# Substitutions in an antibody Fv against a DUF4286 protein

The target is a DUF4286 domain-containing protein from Bacteroidota.

Target sequence: MIVFNNTIKIDPFIEEAWLQWLIQEHIPEIMALGLFTEWKMFRLLEQDDTEGMTFVIQYFAPSLENYYQFTEEFAPALQRRSFDKWGDRFIAFRTIMEVVH

Starting Fv, numbered sequentially along each chain: VH: QVQLVQSGAEVKKPGASVKVSCKASGYTFTDGGIHWVRQAPGQGLEWMGRILLRSGFTKYAPRLQDRVTMTRDTSTSTVYMELSSLRSEDTAVYYCARAYASSYDRGFGFGYWGQGTTVTVSS VL: DVVMTQSPLSLPVTLGQPASISCKSSQSLNELALKLLTNWFQQRPGQSPRRLIYKLSNRDSGVPDRFSGSGSGTDFTLKISRVEAEDVGVYYCMQSLKGLYTFGQGTRLEIK

A model of the two together, with the target as the first chain:
């Protein structure tokens, strides 16, 4: 099981609209590809939130193959759409992890 | 302009192998995947599998997975599909197609196709 | 395994008349997956397939506006408002779900 982990610090000015878009549009579009089996969302605690809150969105893939198909065939278009909508008003850090337990 | 140019027609005997090439140009080769689709005479389109060009990961149709191998050569921007243990039922036109979208408005699918390669398997 | 079922398999049409081709998926897709993953292709005699419609209803570059796509649930449709002689060929629906790609059987459009 592979976890595509997205840590995002979001500009407080756009936070409400971004969360609404993320949950109602972006996450459903990624899940609709059928390459991920579940998603989870978290807010990071014990952070300096003065310039915005930090969220984590995880997508669970059954294999590295599913993850790389997403990144190589679908993600460029979806990242472009995110940038076109929000510009650089969020900072994202992306990692991949393997479930070991 | 994106182009996929395939190797020429092949005539093979049962039990042999065939290796078809697909040379890509007009875009960054590692952007997306190359899929292979075949069409037996008078029949519909059958998806065979694909190779992801950055990672090298392959996925094959279950019916073919024991006989098909896909590879890529980034230095020549070329993808290869090899089908082994050929049977008369493998007589078909073999197409390569590109799966990549640079923007959401351009869709996710086979926007570009090669010209096709005829493979004839006869005894 | 997803099965894509097209109807009709043969479609004779008089020039200038409308044509309609249906495709049905064996697996239930939500509306968003249907919209994102549904494509239509045209194959003229002796030619490679050409994408007509992507994302259920969007025409690909150079596709005439007489072609349109729609659908809901497991069902989706390609329509040609006025058939022209150049429209002769075989039409295929396709879906790409879970990294697997499945074509319908094809619909042969002919001028009668």
């Amino acid at each position: 099981m592979i976890v595509f982990n997205n840590t995002i610090k979001i500009d407080p000015f756009i936070e409400e609209a971004w969360l609404q878009w993320l949950i109602q549009e972006h996450i459903p579009e990624i899940m609709a590809l059928g390459l991920f089996t579940e998603w989870k969302m978290f807010r990071l605690l014990e952070q300096d939130d003065t310039e915005g809150m930090t969220f984590v969105i995880q997508y669970f893939a059954p294999s590295l193959e599913n993850y790389y198909q997403f990144t190589e065939e679908f993600a460029p278009a979806l990242q472009r759409r995110s940038f076109d909508k929000w510009g650089d008003r969020f900072i994202a850090f992306r990692t991949i992890m393997e479930v070991v337990h | 302009q994106v182009q996929l140019v395939q190797s020429g027609a092949e005539v093979k005997k049962p039990g042999a192998s065939v290796k078809v090439s697909c040379k890509a140009s007009g875009y960054t080769f590692t952007d997306g995947g190359i899929h292979w689709v075949r069409q037996a005479p008078g029949q519909g389109l059958e998806w065979m599998g694909r190779i992801l060009l950055r990672s090298g990961f392959t996925k094959y149709a279950p019916r073919l997975q024991d006989r098909v191998t896909m590879t890529r050569d980034t230095s020549t921007s070329t993808v290869y599909m090899e089908l082994s243990s050929l049977r008369s039922e493998d007589t078909a036109v073999y197409y390569c197609a590109r799966a990549y979208a640079s923007s959401y408005d351009r869709g996710f699918g086979f926007g570009y196709w090669g010209q096709g390669t005829t493979v004839t398997v006869s005894s | 395994d997803v099965v894509m079922t097209q109807s009709p398999l043969s479609l004779p049409v008089t020039l200038g008349q409308p044509a309609s081709i249906s495709c049905k998926s064996s697996q239930s897709l939500n509306e968003l997956a249907l919209k994102l993953l549904t494509n239509w292709f045209q194959q003229r005699p002796g030619q490679s397939p050409r994408r007509l419609i992507y994302k259920l209803s969007n025409r690909d570059s150079g596709v005439p506006d007489r072609f349109s796509g729609s659908g809901s649930g497991t069902d989706f449709t390609l329509k040609i408002s006025r058939v022209e002689a150049e429209d002769v060929g075989v039409y295929y629906c396709m879906q790409s779900l879970k990294g697997l790609y499945t074509f319908g059987q094809g619909t042969r459009l002919e001028i009668k």

All structures and binding outcomes described here are computed predictions, not measurements.

(1) Heavy-chain S102Y, in CDR-H3, ranks better than the starting design and becomes the template for further substitutions. The serine only grazes target P76, A77 and R80, whereas the longer tyrosine lies against R80 and hydrogen-bonds to it. The added reach may outweigh the loss of a backbone hydrogen bond between heavy-chain A101 and target A77.

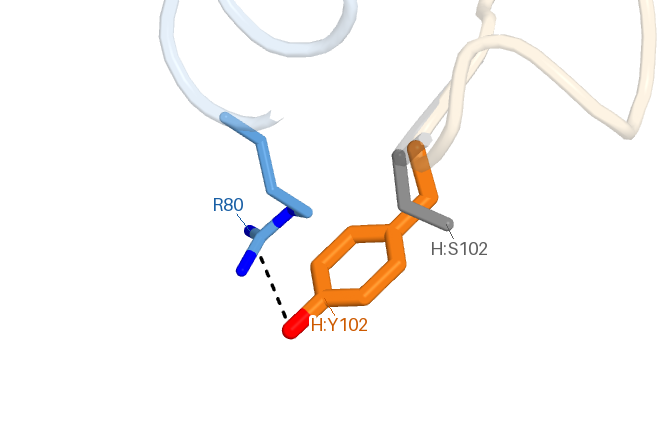
Heavy-chain S102Y beside target R80, with the old side chain in gray, the new one in orange and the target in blue. In every panel, a dashed line is a polar contact in that particular model; a bond that most other predictions lack is treated as absent in the text.

(2) Heavy-chain F57S (CDR-H2) with light-chain N30S (CDR-L1) comes out ahead in the prediction, and both enter the template. The phenylalanine covers target L64, E65 and Y68, while the small serine retains only Y68. Nearby, heavy-chain R50 trades its salt bridge with target E65 for a hydrogen bond to that residue's backbone, and heavy-chain K59 leaves E65 to bond with target N66. Light-chain residue 30 skims target A32 before and after. The rearrangement around CDR-H2 may explain the gain, but neither substitution is tested alone.

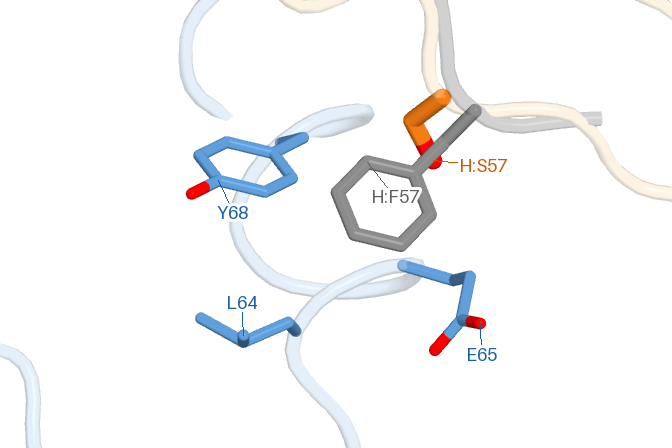
Heavy-chain F57S with target L64, E65 and Y68.

(3) Heavy-chain Y104W (CDR-H3) with light-chain G99Q (CDR-L3) is predicted to be deleterious, so the template stands. Tryptophan preserves the packing against target E29, L78 and R81, but lacks a hydroxyl and loses the tyrosine's hydrogen bonds to E29 and R81. Glutamine reaches target N66 and Q69 where glycine makes little contact, bonding to N66 as heavy-chain K59 lets go of it. The Fv also shifts, and either substitution could be responsible.

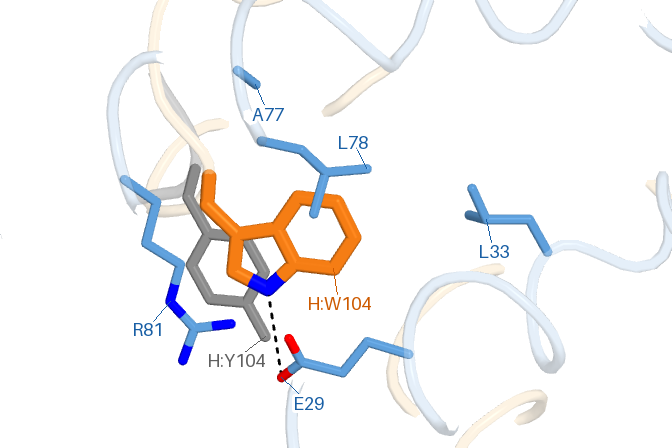
Heavy-chain Y104W with target E29, L33, A77, L78 and R81.

(4) Light-chain K98L, in CDR-L3, is predicted to destabilize the complex severely and is discarded. The lysine rests against target loop residue G34 and shares a backbone hydrogen bond with target L33. Leucine holds no lasting contact, and the shifted Fv also loses contacts with target E29, Q69 and A77. Because leucine has the same backbone groups, its branched, nonpolar side chain probably disturbs how the loop sits.

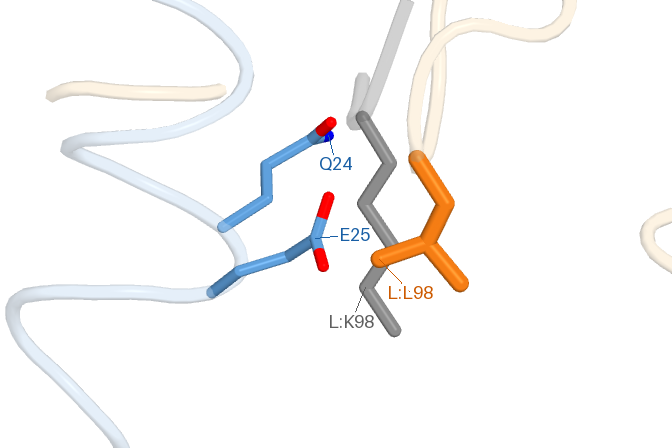
Light-chain K98L near target Q24 and E25, with the template superimposed on the mutant's pose.

(5) Heavy-chain Y100F, in CDR-H3, is predicted to be neutral, and the template keeps its tyrosine. Both rings lie against target P76, which suggests that the hydroxyl adds little to this nonpolar contact.

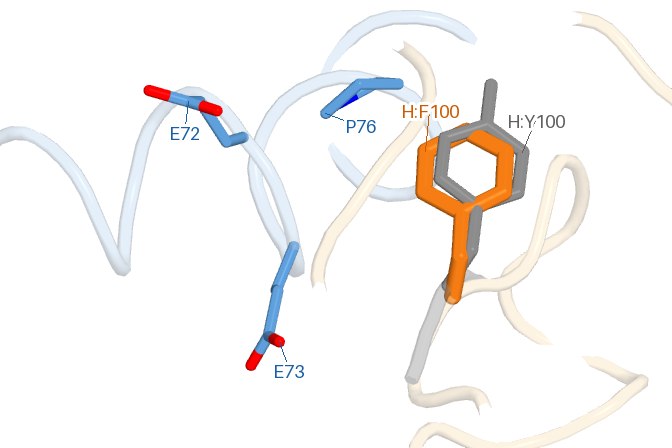
Heavy-chain Y100F with target E72, E73 and P76.

(6) The mutant combining heavy-chain A99G and S103L, both in CDR-H3, ranks worse and is not kept. Glycine gives up the alanine's faint contact with target E73, while leucine, like the serine, only brushes target A77, now along with R80. The bond from heavy-chain A101 to target A77 returns, and heavy-chain Y102 replaces Y100 against target P76, but light-chain K98 releases target L33 and G34. The cost may therefore be indirect, and it cannot be assigned to one substitution.

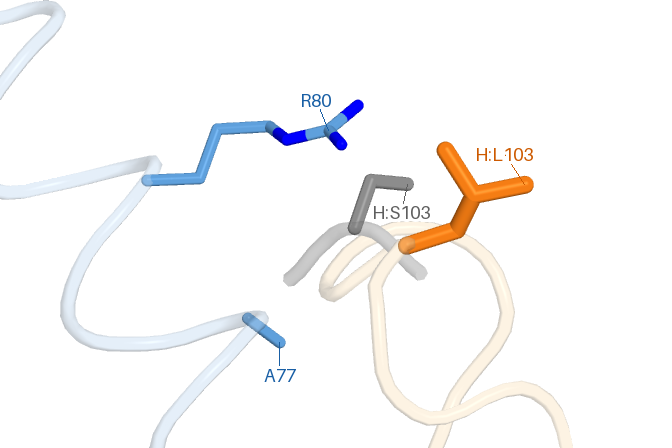
Heavy-chain S103L with target A77 and R80.

(7) Heavy-chain L52R and S57D, both in CDR-H2, together fall far behind in the prediction and are dropped. In the template, the leucine sits among target Y68, Q69, E72 and E73, and the serine adjoins Y68. The mutant docks differently, with arginine just reaching target F13 and A17 and aspartate finding no consistent partner. Two new charges probably suit this closely packed patch poorly, even though the target glutamates might seem to invite an arginine.

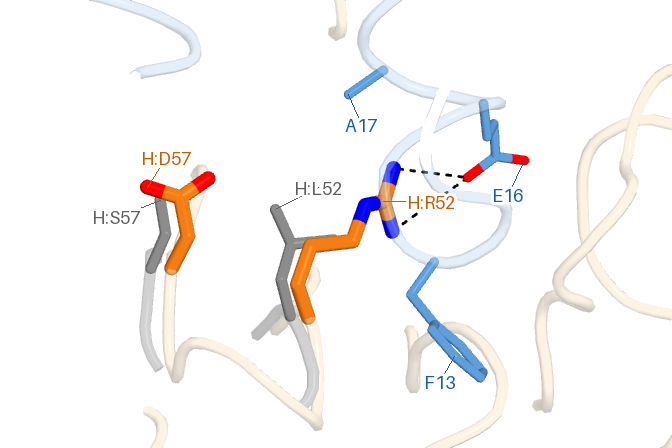
Heavy-chain L52R and S57D with target F13, E16 and A17, the template overlaid on the mutant's pose.

(8) Heavy-chain S55G (CDR-H2) with light-chain K98Q is predicted to be damaging, leaving the template unchanged. The serine contacts target Y68 and bonds to target E72 through both backbone and side chain, whereas glycine scarcely meets E72. Heavy-chain G32 loses its bond to E72 as well. Glutamine preserves the lysine's contacts with target L33 and G34, so the missing serine is the likelier cause, although it is not isolated.

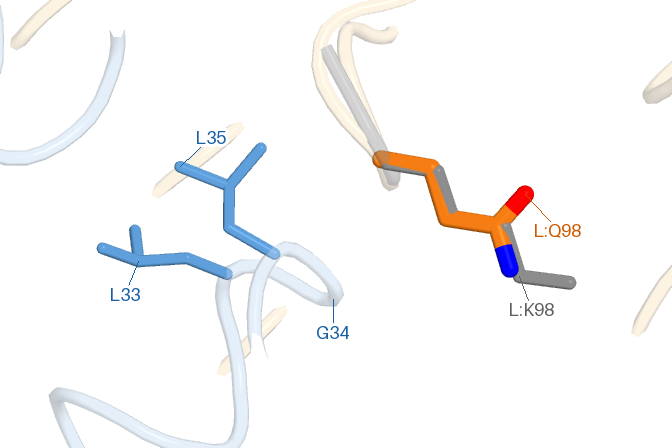
Light-chain K98Q with target L33, G34 and L35.

(9) Heavy-chain F108Y, in CDR-H3, ranks worse and is set aside. Phenylalanine contacts target F74 and A77, but tyrosine keeps only F74, and light-chain K98 disengages from target L33 and G34. The added hydroxyl is plausibly hard to accommodate on this nonpolar surface.

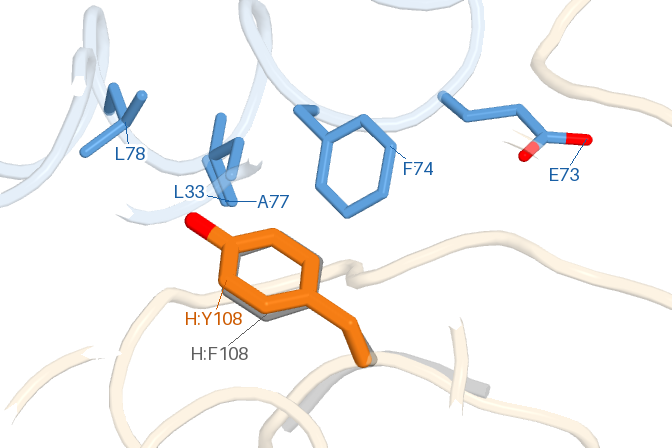
Heavy-chain F108Y with target L33, E73, F74, A77 and L78.

(10) Heavy-chain Y102E is predicted to be tolerated, with no clear gain, and is not adopted. In the current template the tyrosine makes only glancing contact with target R80, and glutamate forms no persistent salt bridge in its place. The hydrogen bond seen in the first mutant thus appears dispensable here, and it may not fully explain that earlier gain.

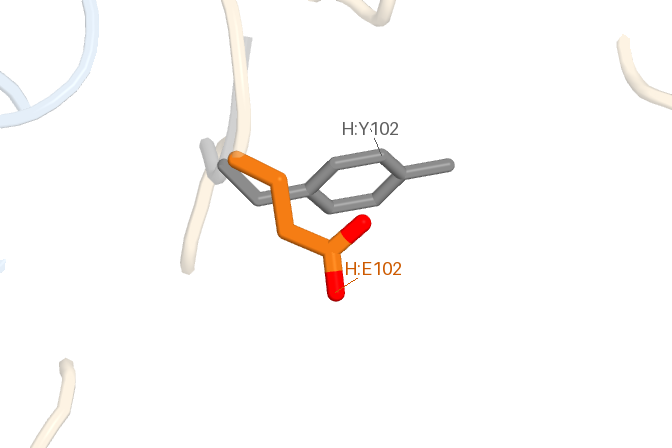
Heavy-chain Y102E, with no target residue near enough to be drawn.

(11) Heavy-chain G32N (CDR-H1) with light-chain L37T (CDR-L1) is predicted to be strongly deleterious, and neither is retained. Asparagine loses the glycine's backbone hydrogen bond with target E72, and heavy-chain L53 also loses its bond to E72. The shorter, more polar threonine gives up the leucine's packing against target L33 and F74 and merely skims A32. Crowding at the first site and lost hydrophobic contact at the second could each contribute.

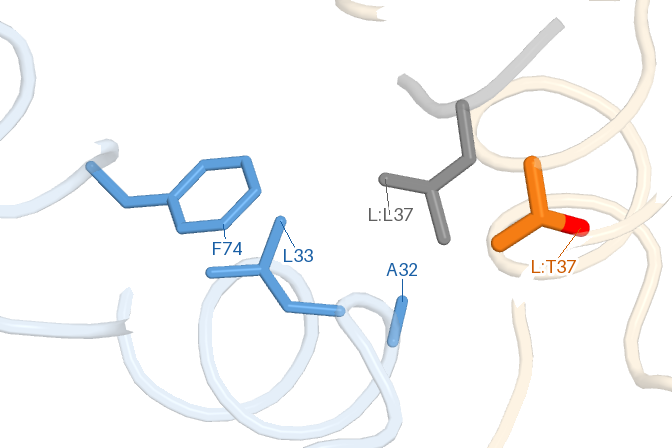
Light-chain L37T with target A32, L33 and F74.

(12) Heavy-chain F108V ranks far worse, so phenylalanine stays. Valine retains target F74 but not A77. Heavy-chain Y102 and S103 pick up contacts nearby, while others to target E29, L33 and P76 are lost. Taken with the tyrosine mutant, this suggests that the position needs both the bulk and the nonpolar character of phenylalanine.

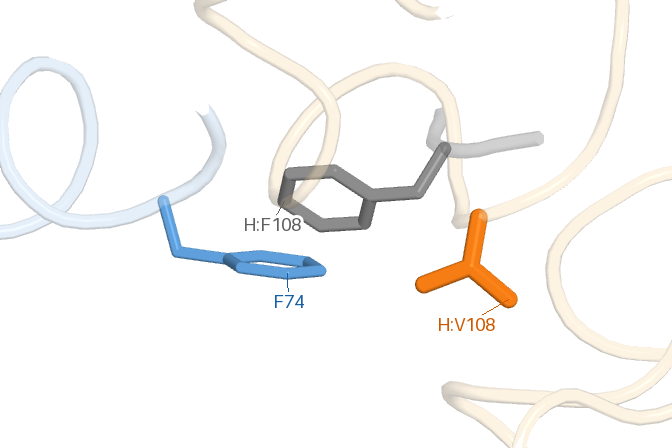
Heavy-chain F108V beside target F74, with the template superimposed on the mutant's pose.

(13) Heavy-chain H35Y (CDR-H1) with heavy-chain Y104E is predicted to be highly damaging and is not carried forward. The new tyrosine keeps the histidine's hydrogen bond to target E73 and adds packing. Glutamate, however, loses all of the old ring's contacts with target E29, L78 and R81, perhaps partly through repulsion by E29. Heavy-chain G32 and L53 also lose their bonds to target E72, so added bulk at heavy-chain position 35 may share the responsibility.

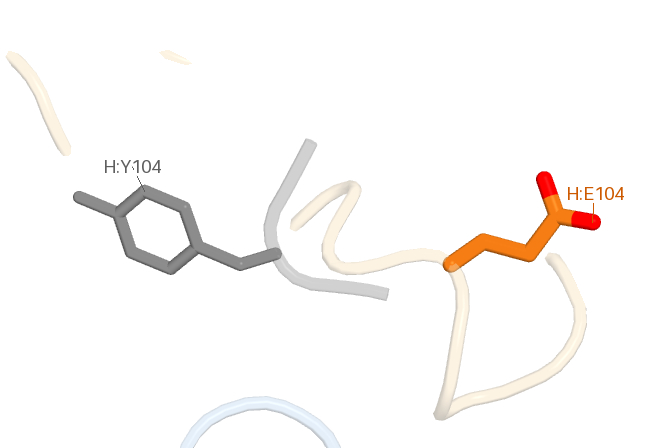
Heavy-chain Y104E, with the template overlaid on the mutant's pose and no target residue near enough to be drawn.

(14) Heavy-chain A99Y (CDR-H3) with light-chain Y101P (CDR-L3) is predicted to be beneficial, and this mutant becomes the template. Where alanine hardly reaches target E73, tyrosine lies against both E73 and F74. Proline forfeits the light-chain tyrosine's hydrogen bond to E73, and heavy-chain R50 and K59 lose their bonds to the target E65 backbone and N66, respectively. The new aromatic packing may outweigh these losses, though the two substitutions are not separated.

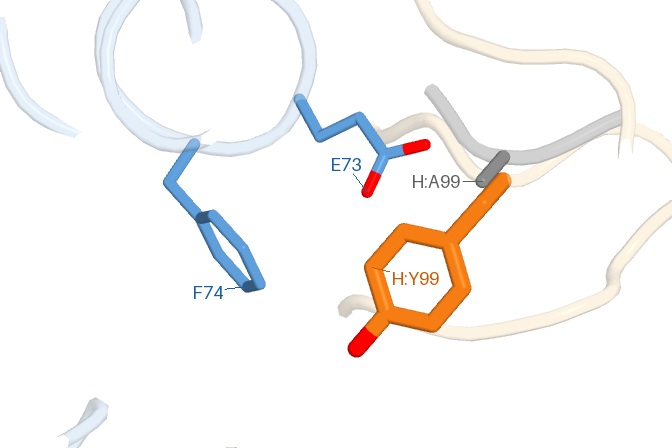
Heavy-chain A99Y with target E73 and F74.

(15) Light-chain K98N ranks about level with the template, which keeps its lysine. Asparagine maintains the backbone bond with target L33 and the contact with G34, and light-chain L32 gains packing against target A32. Lysine, glutamine and asparagine all support the L33 bond while leucine does not, suggesting that polarity matters more here than charge.

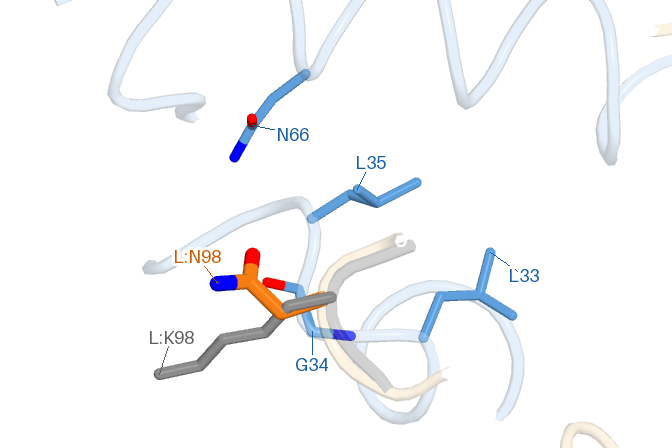
Light-chain K98N with target L33, G34, L35 and N66.

The best design overall is mutant 14, which carries heavy-chain F57S, A99Y and S102Y and light-chain N30S and Y101P. It ranks far better than the starting Fv, and its interface is predicted with confidence.

Final sequence: VH: QVQLVQSGAEVKKPGASVKVSCKASGYTFTDGGIHWVRQAPGQGLEWMGRILLRSGSTKYAPRLQDRVTMTRDTSTSTVYMELSSLRSEDTAVYYCARYYAYSYDRGFGFGYWGQGTTVTVSS VL: DVVMTQSPLSLPVTLGQPASISCKSSQSLSELALKLLTNWFQQRPGQSPRRLIYKLSNRDSGVPDRFSGSGSGTDFTLKISRVEAEDVGVYYCMQSLKGLPTFGQGTRLEIK

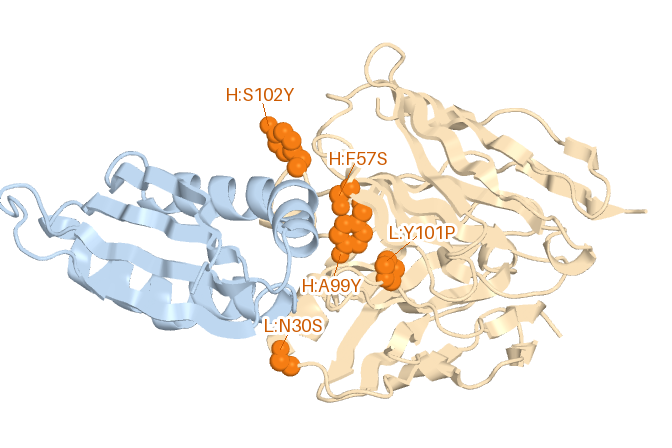
The whole final complex, with the target in pale blue, the Fv in pale orange and side chains that differ from the start as orange spheres.

Against this largely helical site, the predictions favor a binder that surrounds target E72 and E73 with hydrogen bonds, supplied by the backbones of heavy-chain G32, G33, L53 and R54 and by heavy-chain H35 and S55. They also favor hydrophobic packing alongside these bonds: heavy-chain L52 by target Y68, and heavy-chain F108, light-chain L37 and probably heavy-chain Y99 around target F74. Tyrosine appears to suit heavy-chain position 104, where it both packs and bonds to target E29 and R81. A polar residue suits light-chain position 98, whose backbone pairs with target L33.

There is more freedom at heavy-chain position 100 (tyrosine or phenylalanine) and 102 (tyrosine or glutamate), and heavy-chain position 57 does not need a ring. The clearest changes to avoid are tyrosine or valine at heavy-chain 108 and leucine at light-chain 98. On the less certain evidence of paired substitutions, the predictions also disfavor charges at heavy-chain 52 and 57 and the replacement of heavy-chain G32, S55 or Y104 or light-chain L37.